# Mutating a minibinder against pancreas/duodenum homeobox protein 1

An arginine at the end of a target helix stands out in this site, met by both side chains and backbone of the starting binder. Beside it lie a histidine-proline-isoleucine loop and a helical patch bearing leucine and phenylalanine. The target is a bacterial sequence annotated as pancreas/duodenum homeobox protein 1, possibly a single domain of it, and the binder is a helical miniprotein of 89 residues. All structures and binding effects here are computed, not measured.

Target sequence: MDTSTIDALFTPEALQQLFPKERTNDFFEALFGDADEGAYDIELGYGGVKGNNLTMELKLHERPGCCLACNLTQGLPQVFSRHPIINVSGLVADVNKLLGDNVKCKEWSLGYTEQRQKEMHVIPINITLD

Starting binder sequence: HNFVKRQIIRQLNKIMKETEGLSVKEAEAKIAEYKDNKYLQRLMRRNGLSFEEFVRFVNFWIGKFPASGREPTEEEFKKIVEEFLRRHR

This is the structural model for those sequences.
């Protein structure tokens, strides 16, 4: 499957289905007892494919009046990788279904949080394709 | 030397490891396997938690500790329980 074919699979509709916006508030309810205490909104993005590496993105958008940087730690990717509400493992399995039977998501890991803009940070999901 | 408290911490961490990679429904089913665990029953009774509140506590627990790999101290455990009761009651 070539790069252009893979890129076309990750429409805005597909990304919303892979990571519904409701998960953000469910996650903050679990952490704080009140979703309104969360400092960011999580949006799934598509980072592209290069060789056998597919990158998805957990985009953290700062909420108005909040401090995104104050709520980020070096341990946040580890929490995301294991937390059932974020469900990265299930997300990667659904990405594999979208890619079809001829491509397998062999392994995945979360990278370090990257500040992409003042009000938006990204945690990459690095997926090794077989 | 609080053996019971250490065992509660160990059971919570075991649940955290066993739920890694599971969906919410799968994780809840895994947590339900511990419903009659004597140490977790002690946690629930001591803090007046229904089983539904205990499930919320486990999800809170999973979000509290970065992947340092170490068990929390008894002082950290006490503070986590107190924070949960304050935020979720």
């Amino acid at each position: 499957m070539d790069t252009s074919t893979i890129d076309a699979l990750f429409t805005p509709e597909a990304l919303q289905q892979l990571f519904p916006k409701e998960r953000t508030n469910d996650f903050f309810e679990a952490l704080f007892g009140d979703a309104d205490e969360g400092a960011y909104d999580i949006e799934l993005g598509y980072g592209g494919v290069k060789g056998n590496n597919l990158t998805m993105e957990l985009k953290l958008h700062e909420r108005p009046g909040c401090c995104l940087a104050c709520n980020l730690t070096q341990g946040l990717p580890q929490v995301f990788s294991r937390h059932p509400i974020i469900n990265v493992s299930g997300l990667v399995a659904d990405v594999n279904k979208l890619l079809g039977d001829n491509v397998k998501c062999k392994e995945w890991s979360l990278g370090y949080t990257e500040q992409r803009q003042k009000e938006m940070h990204v945690i990459p999901i690095n997926i090794t394709l077989d | 030397h609080n053996f019971v408290k250490r065992q509660i911490i160990r059971q919570l961490n075991k649940i955290m490891k066993e739920t890694e990679g599971l969906s919410v429904k799968e994780a809840e089913a895994k947590i339900a396997e511990y419903k009659d665990n004597k140490y977790l029953q002690r946690l629930m009774r001591r803090n007046g938690l229904s089983f539904e509140e205990f499930v919320r506590f486990v999800n809170f627990w999973i979000g509290k500790f970065p992947a340092s790999g170490r068990e929390p101290t008894e002082e950290e455990f006490k503070k986590i329980v107190e924070e949960f009761l304050r935020r979720h009651r």

The starting design is the first running best, and each mutation is made on the running best of the moment.

## Trial 1: His88 to Lys

Binder His88, in helix 5, rests against target Ala30 and Gly33 and hydrogen bonds to the Gly33 backbone. In our computational screen, His88 to Lys is predicted to weaken binding greatly. The variant has no reliable placement on the target. A flexible, charged lysine probably cannot reproduce the close fit of a compact ring against backbone. His88 stays.

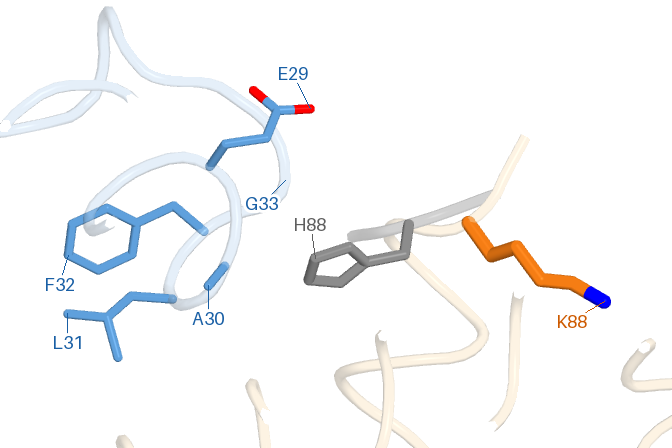
His88 to Lys overlaid on the earlier pose, with the old side chain gray, the new one orange, and target Ala30, Phe32 and Gly33 blue. These views use one predicted model apiece and draw its polar contacts as dashes; the discussion ignores those that don't recur across predictions.

## Trial 2: Arg87 to Asn

Next door, binder Arg87 lies against target Phe32 and forms a salt bridge with Glu37. With Arg87 changed to Asn, affinity for the target is expected to fall sharply. No dependable bound arrangement emerges. Asparagine is short and neutral, so it presumably gives up both the charge pair and the reach along the aromatic ring. Arg87 is retained.

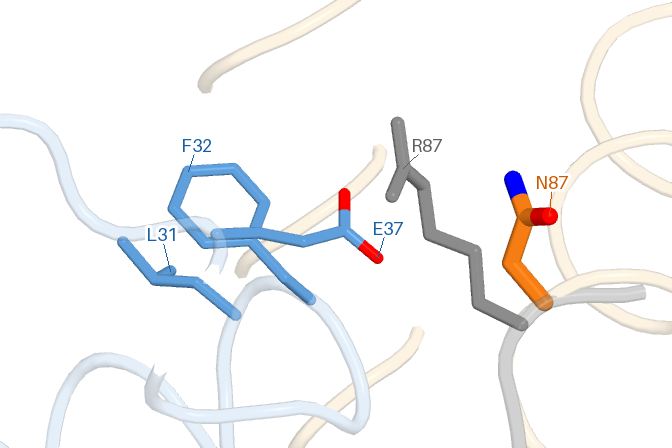
Arg87 to Asn overlaid on the earlier pose, with target Leu31, Phe32 and Glu37.

## Trial 3: Ser23 to Tyr

Binder Ser23, in the loop before helix 2, only grazes target Pro84 and Asn87. The modelled interface for Ser23 to Tyr is likely far worse than that of the running best. The complex becomes uncertain. A large ring may crowd the target loop or disturb the start of the binder helix. The mutation is dropped.

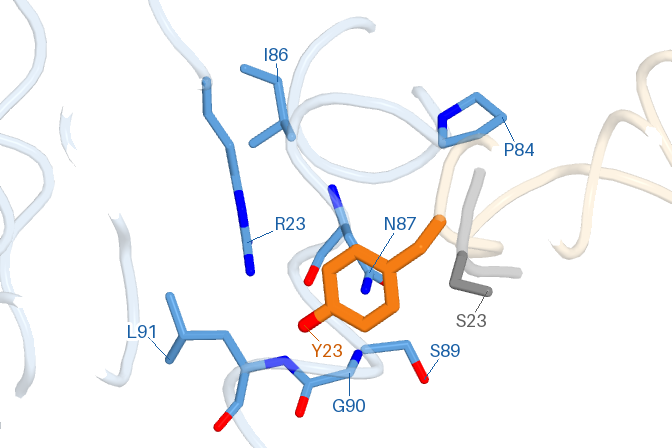
Ser23 to Tyr overlaid on the earlier pose, with target residues including Pro84, Asn87 and Ser89.

## Trial 4: Ser23 to Asn

The same binder serine, at the fringe of target Pro84 and Asn87, now becomes asparagine. Our screen predicts that this mutation strengthens binding greatly. Asn23 brushes the same two residues just as lightly, so the contacts do not explain the gain. Asparagine often caps the start of a helix and might settle the local backbone here. Asn23 joins the running best.

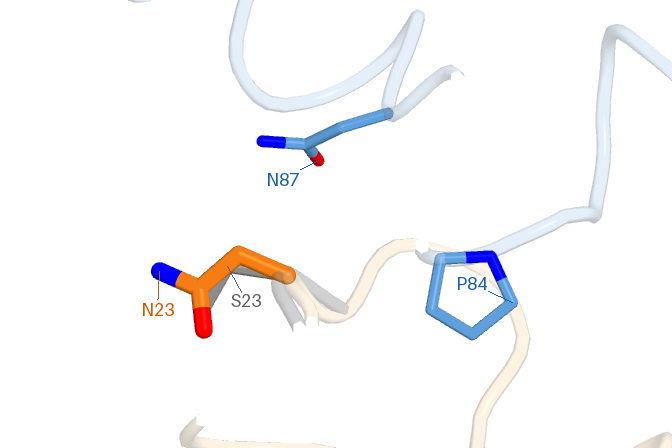
Ser23 to Asn, with target Pro84 and Asn87.

## Trial 5: Arg87 to Tyr

Binder Arg87, the partner of target Phe32 and Glu37, is replaced by tyrosine. With this mutation, predicted affinity drops steeply. The binder cannot be placed with confidence. Tyrosine could in principle lie against phenylalanine, but it offers the glutamate no positive charge, and its rigid ring may fit poorly. Arg87 remains.

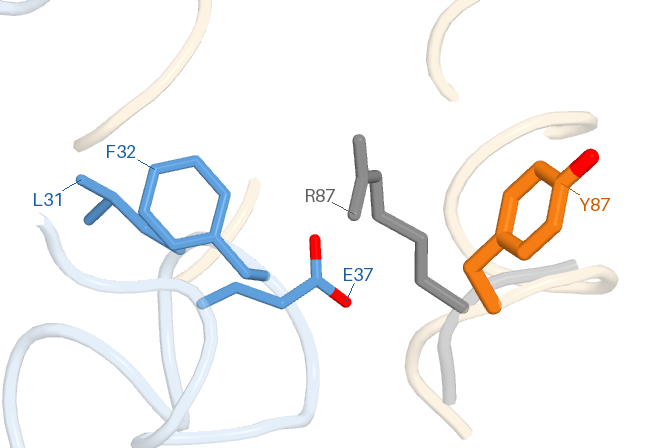
Arg87 to Tyr overlaid on the earlier pose, with target Leu31, Phe32 and Glu37.

## Trial 6: Val24 to Asp

Binder Val24, at the start of helix 2, makes a nonpolar contact with target Ile85. Computed binding for Val24 to Asp is likely much poorer than that of the running best. No trustworthy complex results. Pressing a carboxylate against isoleucine would strip away its water without supplying a polar partner, a plausible cause of the loss. Val24 is kept.

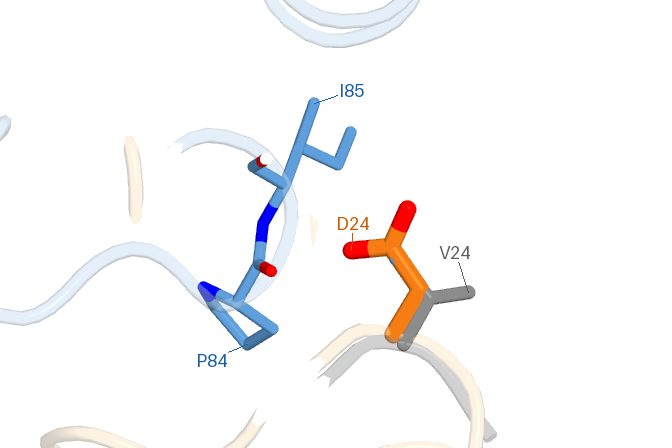
Val24 to Asp overlaid on the earlier pose, with target Pro84 and Ile85.

## Trial 7: Asn23 to Gln

Binder Asn23 skims target Pro84 and Asn87 from its loop. In the screen, Asn23 to Gln is predicted to weaken binding severely. The binding geometry is left unresolved. Glutamine carries the same amide one carbon farther out, so length seems to matter. Together with the serine and tyrosine results, this suggests a need for a short polar group near the backbone. Asn23 stays.

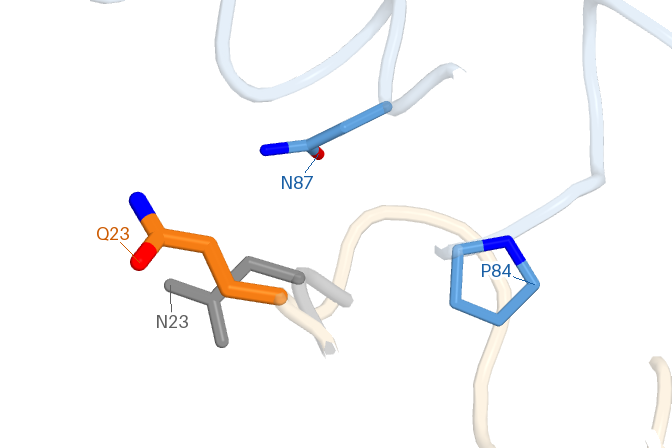
Asn23 to Gln, with target Pro84 and Asn87.

## Trial 8: Arg87 to Asn

Arg87 to Asn is tried again, now in the binder carrying Asn23, replacing the side chain that spans target Phe32 and Glu37. In this setting, affinity is expected to decrease greatly. Once more there is no convincing bound structure, which suggests that the gain at position 23 cannot make up for the missing arginine. The running best is unchanged.

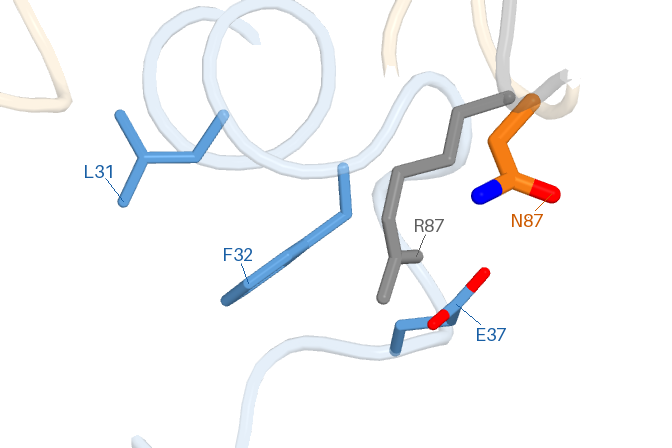
Arg87 to Asn overlaid on the earlier pose, beside target Leu31, Phe32 and Glu37.

## Trial 9: His88 to Asn

In the running best, binder His88 sits against target Ala30 and Gly33. The predicted interface for His88 to Asn is likely far worse than that of the running best. The variant finds no well-defined position. Asparagine can mimic some of histidine's hydrogen bonding, so this result and the lysine one point toward the ring's shape as the useful feature. His88 is retained.

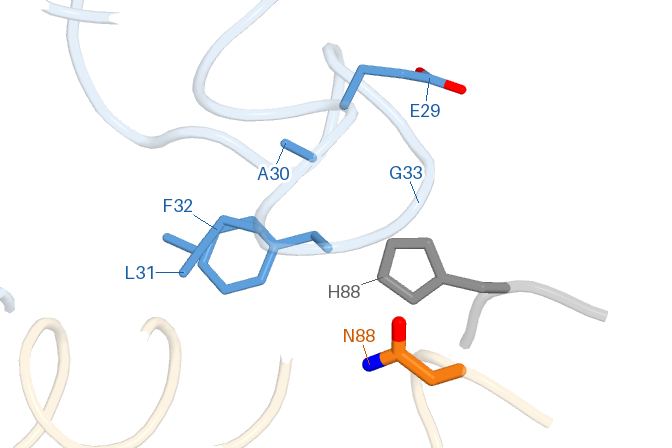
His88 to Asn, with the target stretch from Glu29 to Gly33.

## Trial 10: Lys64 to Met

Binder Lys64, in helix 4, has no lasting contact with the target. Lys64 to Met is predicted to weaken binding by a large margin. No reliable complex is obtained, and the contacts offer no explanation. The lysine's charge may matter to the binder's own structure or to longer-range attraction. Lys64 stays.

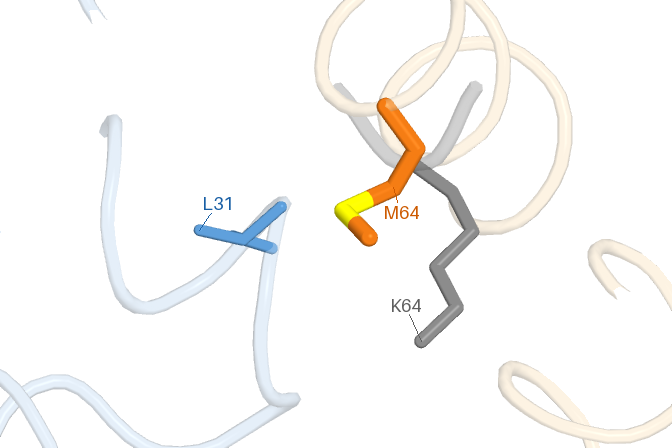
Lys64 to Met, with target Leu31.

## Trial 11: Phe65 to Ala

Binder Phe65, in the loop after helix 4, hydrogen bonds through its backbone to target Arg82. On changing Phe65 to Ala, affinity is expected to rise substantially. Ala65 keeps that bond, which needs no aromatic ring. Elsewhere, binder Lys64 comes to rest on target Leu31, while binder Asn59 stops packing against target His83. Removing the bulky ring may let helix 4 and its loop seat more comfortably. Ala65 is carried forward.

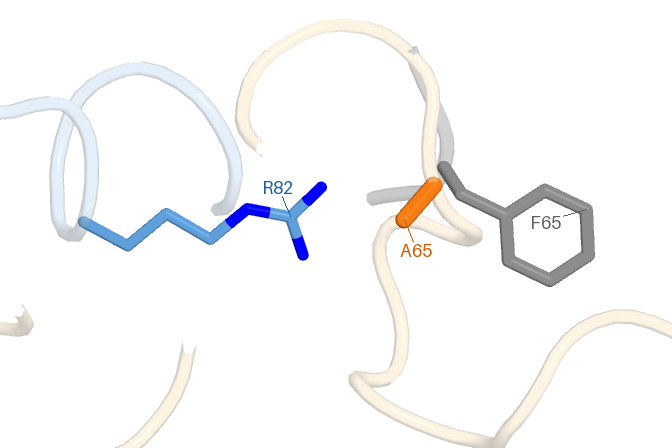
Phe65 to Ala, with target Arg82.

## Trial 12: Val24 to Phe

Binder Val24 now touches both Pro84 and Ile85 of the target. Modelled binding for Val24 to Phe is likely worse than that of the running best. Phe24 still meets Ile85, but trades the packing against Pro84 for a hydrogen bond between the two backbones. The loss is milder than with aspartate, suggesting that nonpolar character suits this spot and that a compact side chain fits best. Val24 remains.

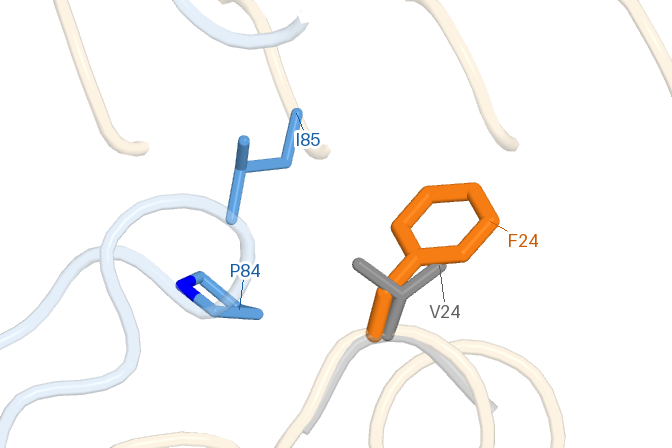
Val24 to Phe, with target Pro84 and Ile85.

## Trial 13: Asn59 to Phe

Binder Asn59, in helix 4, holds target His83 through a backbone hydrogen bond. In our screen, Asn59 to Phe is predicted to strengthen binding. Phe59 preserves the bond and adds packing against target His83 and Pro84, although binder Lys64 loses its contact with target Leu31. Aromatic faces pair well with histidine and proline rings, which probably accounts for the gain. Phe59 enters the running best.

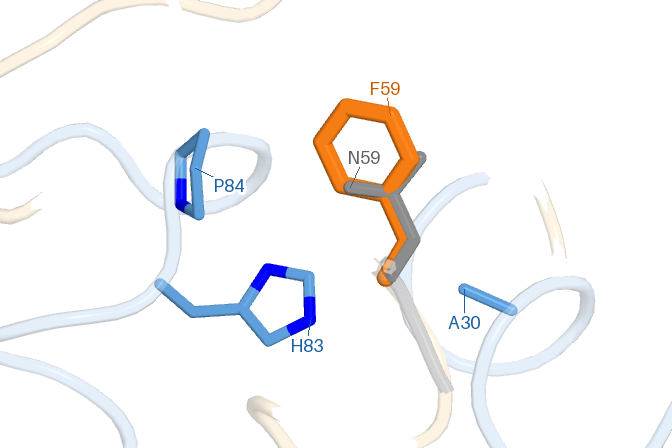
Asn59 to Phe, with target Ala30, His83 and Pro84.

## Trial 14: Ser68 to Asp

Binder Ser68 lies in the loop after helix 4, without a consistent target partner. With Ser68 changed to Asp, predicted affinity stays about where it is. Asp68 also makes no persistent contact, so the added charge probably faces water. Ser68 is kept.

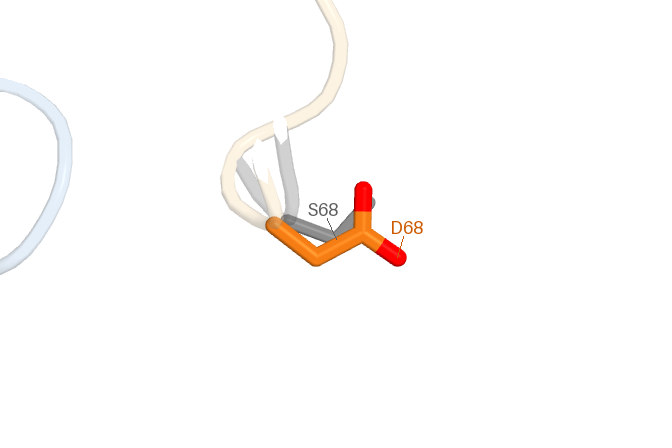
Ser68 to Asp, with no target residue near enough to be drawn.

## Trial 15: Gly63 to Tyr

Binder Gly63, in helix 4, lies just within reach of target Leu31, Val79, Arg82 and His83. The computed interface for Gly63 to Tyr is likely worse than that of the running best. Yet Tyr63 nestles against target Phe27, Leu31 and Val79, and binder Ala67 gains a backbone hydrogen bond to target Arg82. These added contacts do not explain the loss. Fitting a ring where glycine allows a close approach may impose strain. Gly63 stays.

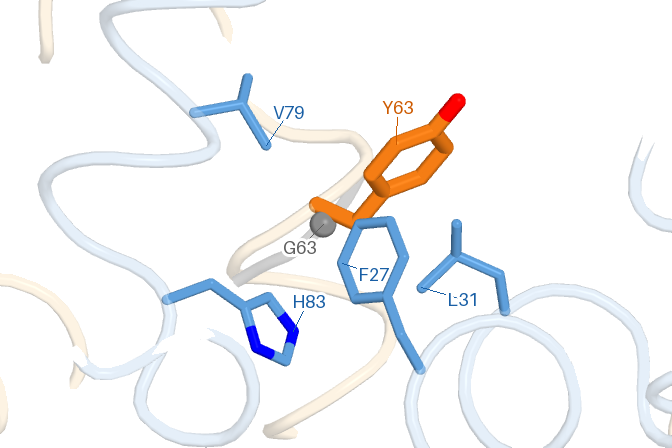
Gly63 to Tyr, with target Phe27, Leu31, Val79 and His83.

## Trial 16: Ile62 to Asp

Binder Ile62, also in helix 4, lies across target Arg82, His83 and Pro84, and its backbone hydrogen bonds to Arg82. Ile62 to Asp is predicted to weaken binding drastically. The binder's position becomes indeterminate. Although aspartate could in principle pair with the arginine, this spot appears to need a nonpolar side chain covering all three residues. Ile62 is retained.

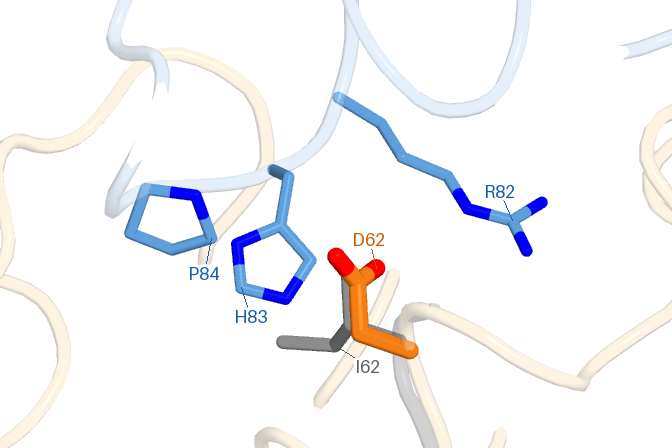
Ile62 to Asp overlaid on the earlier pose, with target Arg82, His83 and Pro84.

## Trial 17: Glu20 to Gln

Binder Glu20, in the loop after helix 1, leans on target Arg82. With Glu20 changed to Gln, affinity is expected to hold roughly steady. Gln20 makes the same contact, suggesting that the negative charge adds little that a similarly shaped neutral residue cannot supply. The running best keeps Glu20.

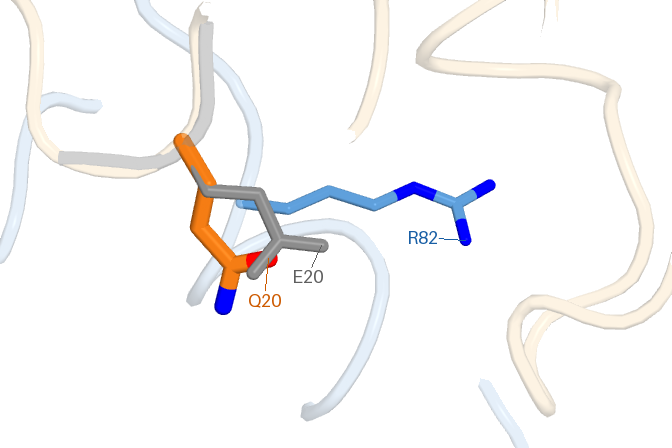
Glu20 to Gln, with target Arg82.

## Trial 18: Ala67 to Pro

Binder Ala67, in the loop after helix 4, sits against target Gly75. Predicted binding for Ala67 to Pro is likely about equal to that of the running best. Pro67 keeps the Gly75 contact, so the loop apparently accepts the more rigid residue without clear benefit. Ala67 stays.

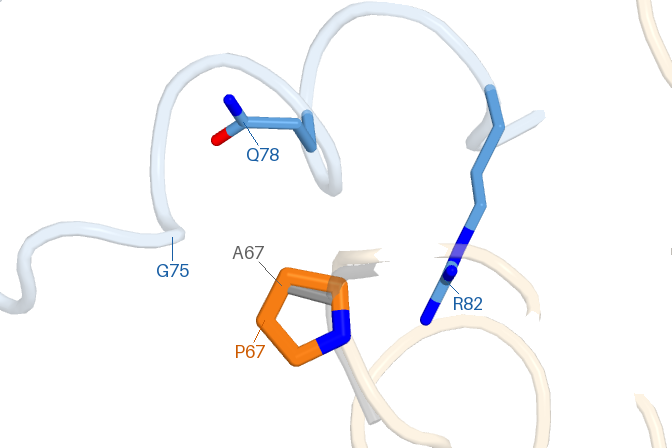
Ala67 to Pro, with target Gly75, Gln78 and Arg82.

## The overall best design

The best design carries Ser23 to Asn, Phe65 to Ala and Asn59 to Phe. It is predicted to bind far better than the starting design, and its interface is modelled with confidence.

Final binder sequence: HNFVKRQIIRQLNKIMKETEGLNVKEAEAKIAEYKDNKYLQRLMRRNGLSFEEFVRFVFFWIGKAPASGREPTEEEFKKIVEEFLRRHR

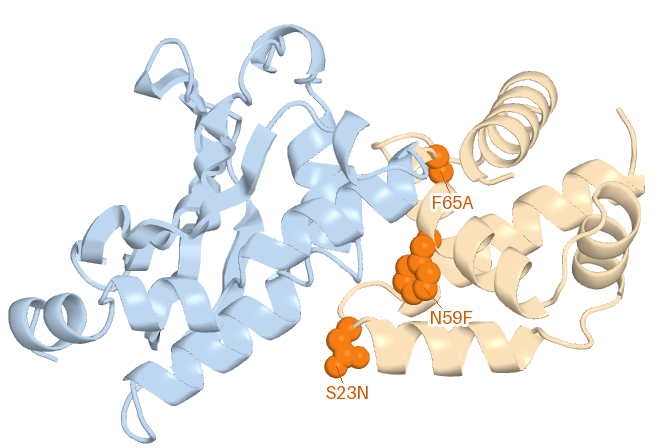
The whole final complex, with the target pale blue, the binder pale orange, and the side chains that differ from the start as orange spheres.

## What this target wants from a binder

The predictions favor nonpolar cover over the target stretch from Arg82 to Ile85. The binder supplies it with aliphatic Ile62, aromatic Phe59 over His83 and Pro84, compact Val24 on Ile85, and Ala27 on Pro84. Target Arg82 also takes hydrogen bonds with the binder backbone at positions 62, 65 and 66, and is flanked by binder Met16 and Glu20, where glutamine serves about as well as the glutamate.

At the target's helical patch, the predictions favor a long, positive arginine at binder position 87, reaching Phe32 and Glu37. They also favor a histidine ring at 88, which fits against target Ala30 and Gly33 and, in the final model, hydrogen bonds to the Ala30 backbone. Binder Phe60 covers target Leu31, though no trial tests it.

Around these contacts, the preferred binder residues are asparagine at 23, glycine at 63, lysine at 64 and alanine at 65, while proline at 67 and aspartate at 68 are tolerated. The predictions argue against aspartate at 24 or 62, large rings at 23, 24, 63 or 65, a longer amide at 23, methionine at 64, and every tested replacement of Arg87 or His88.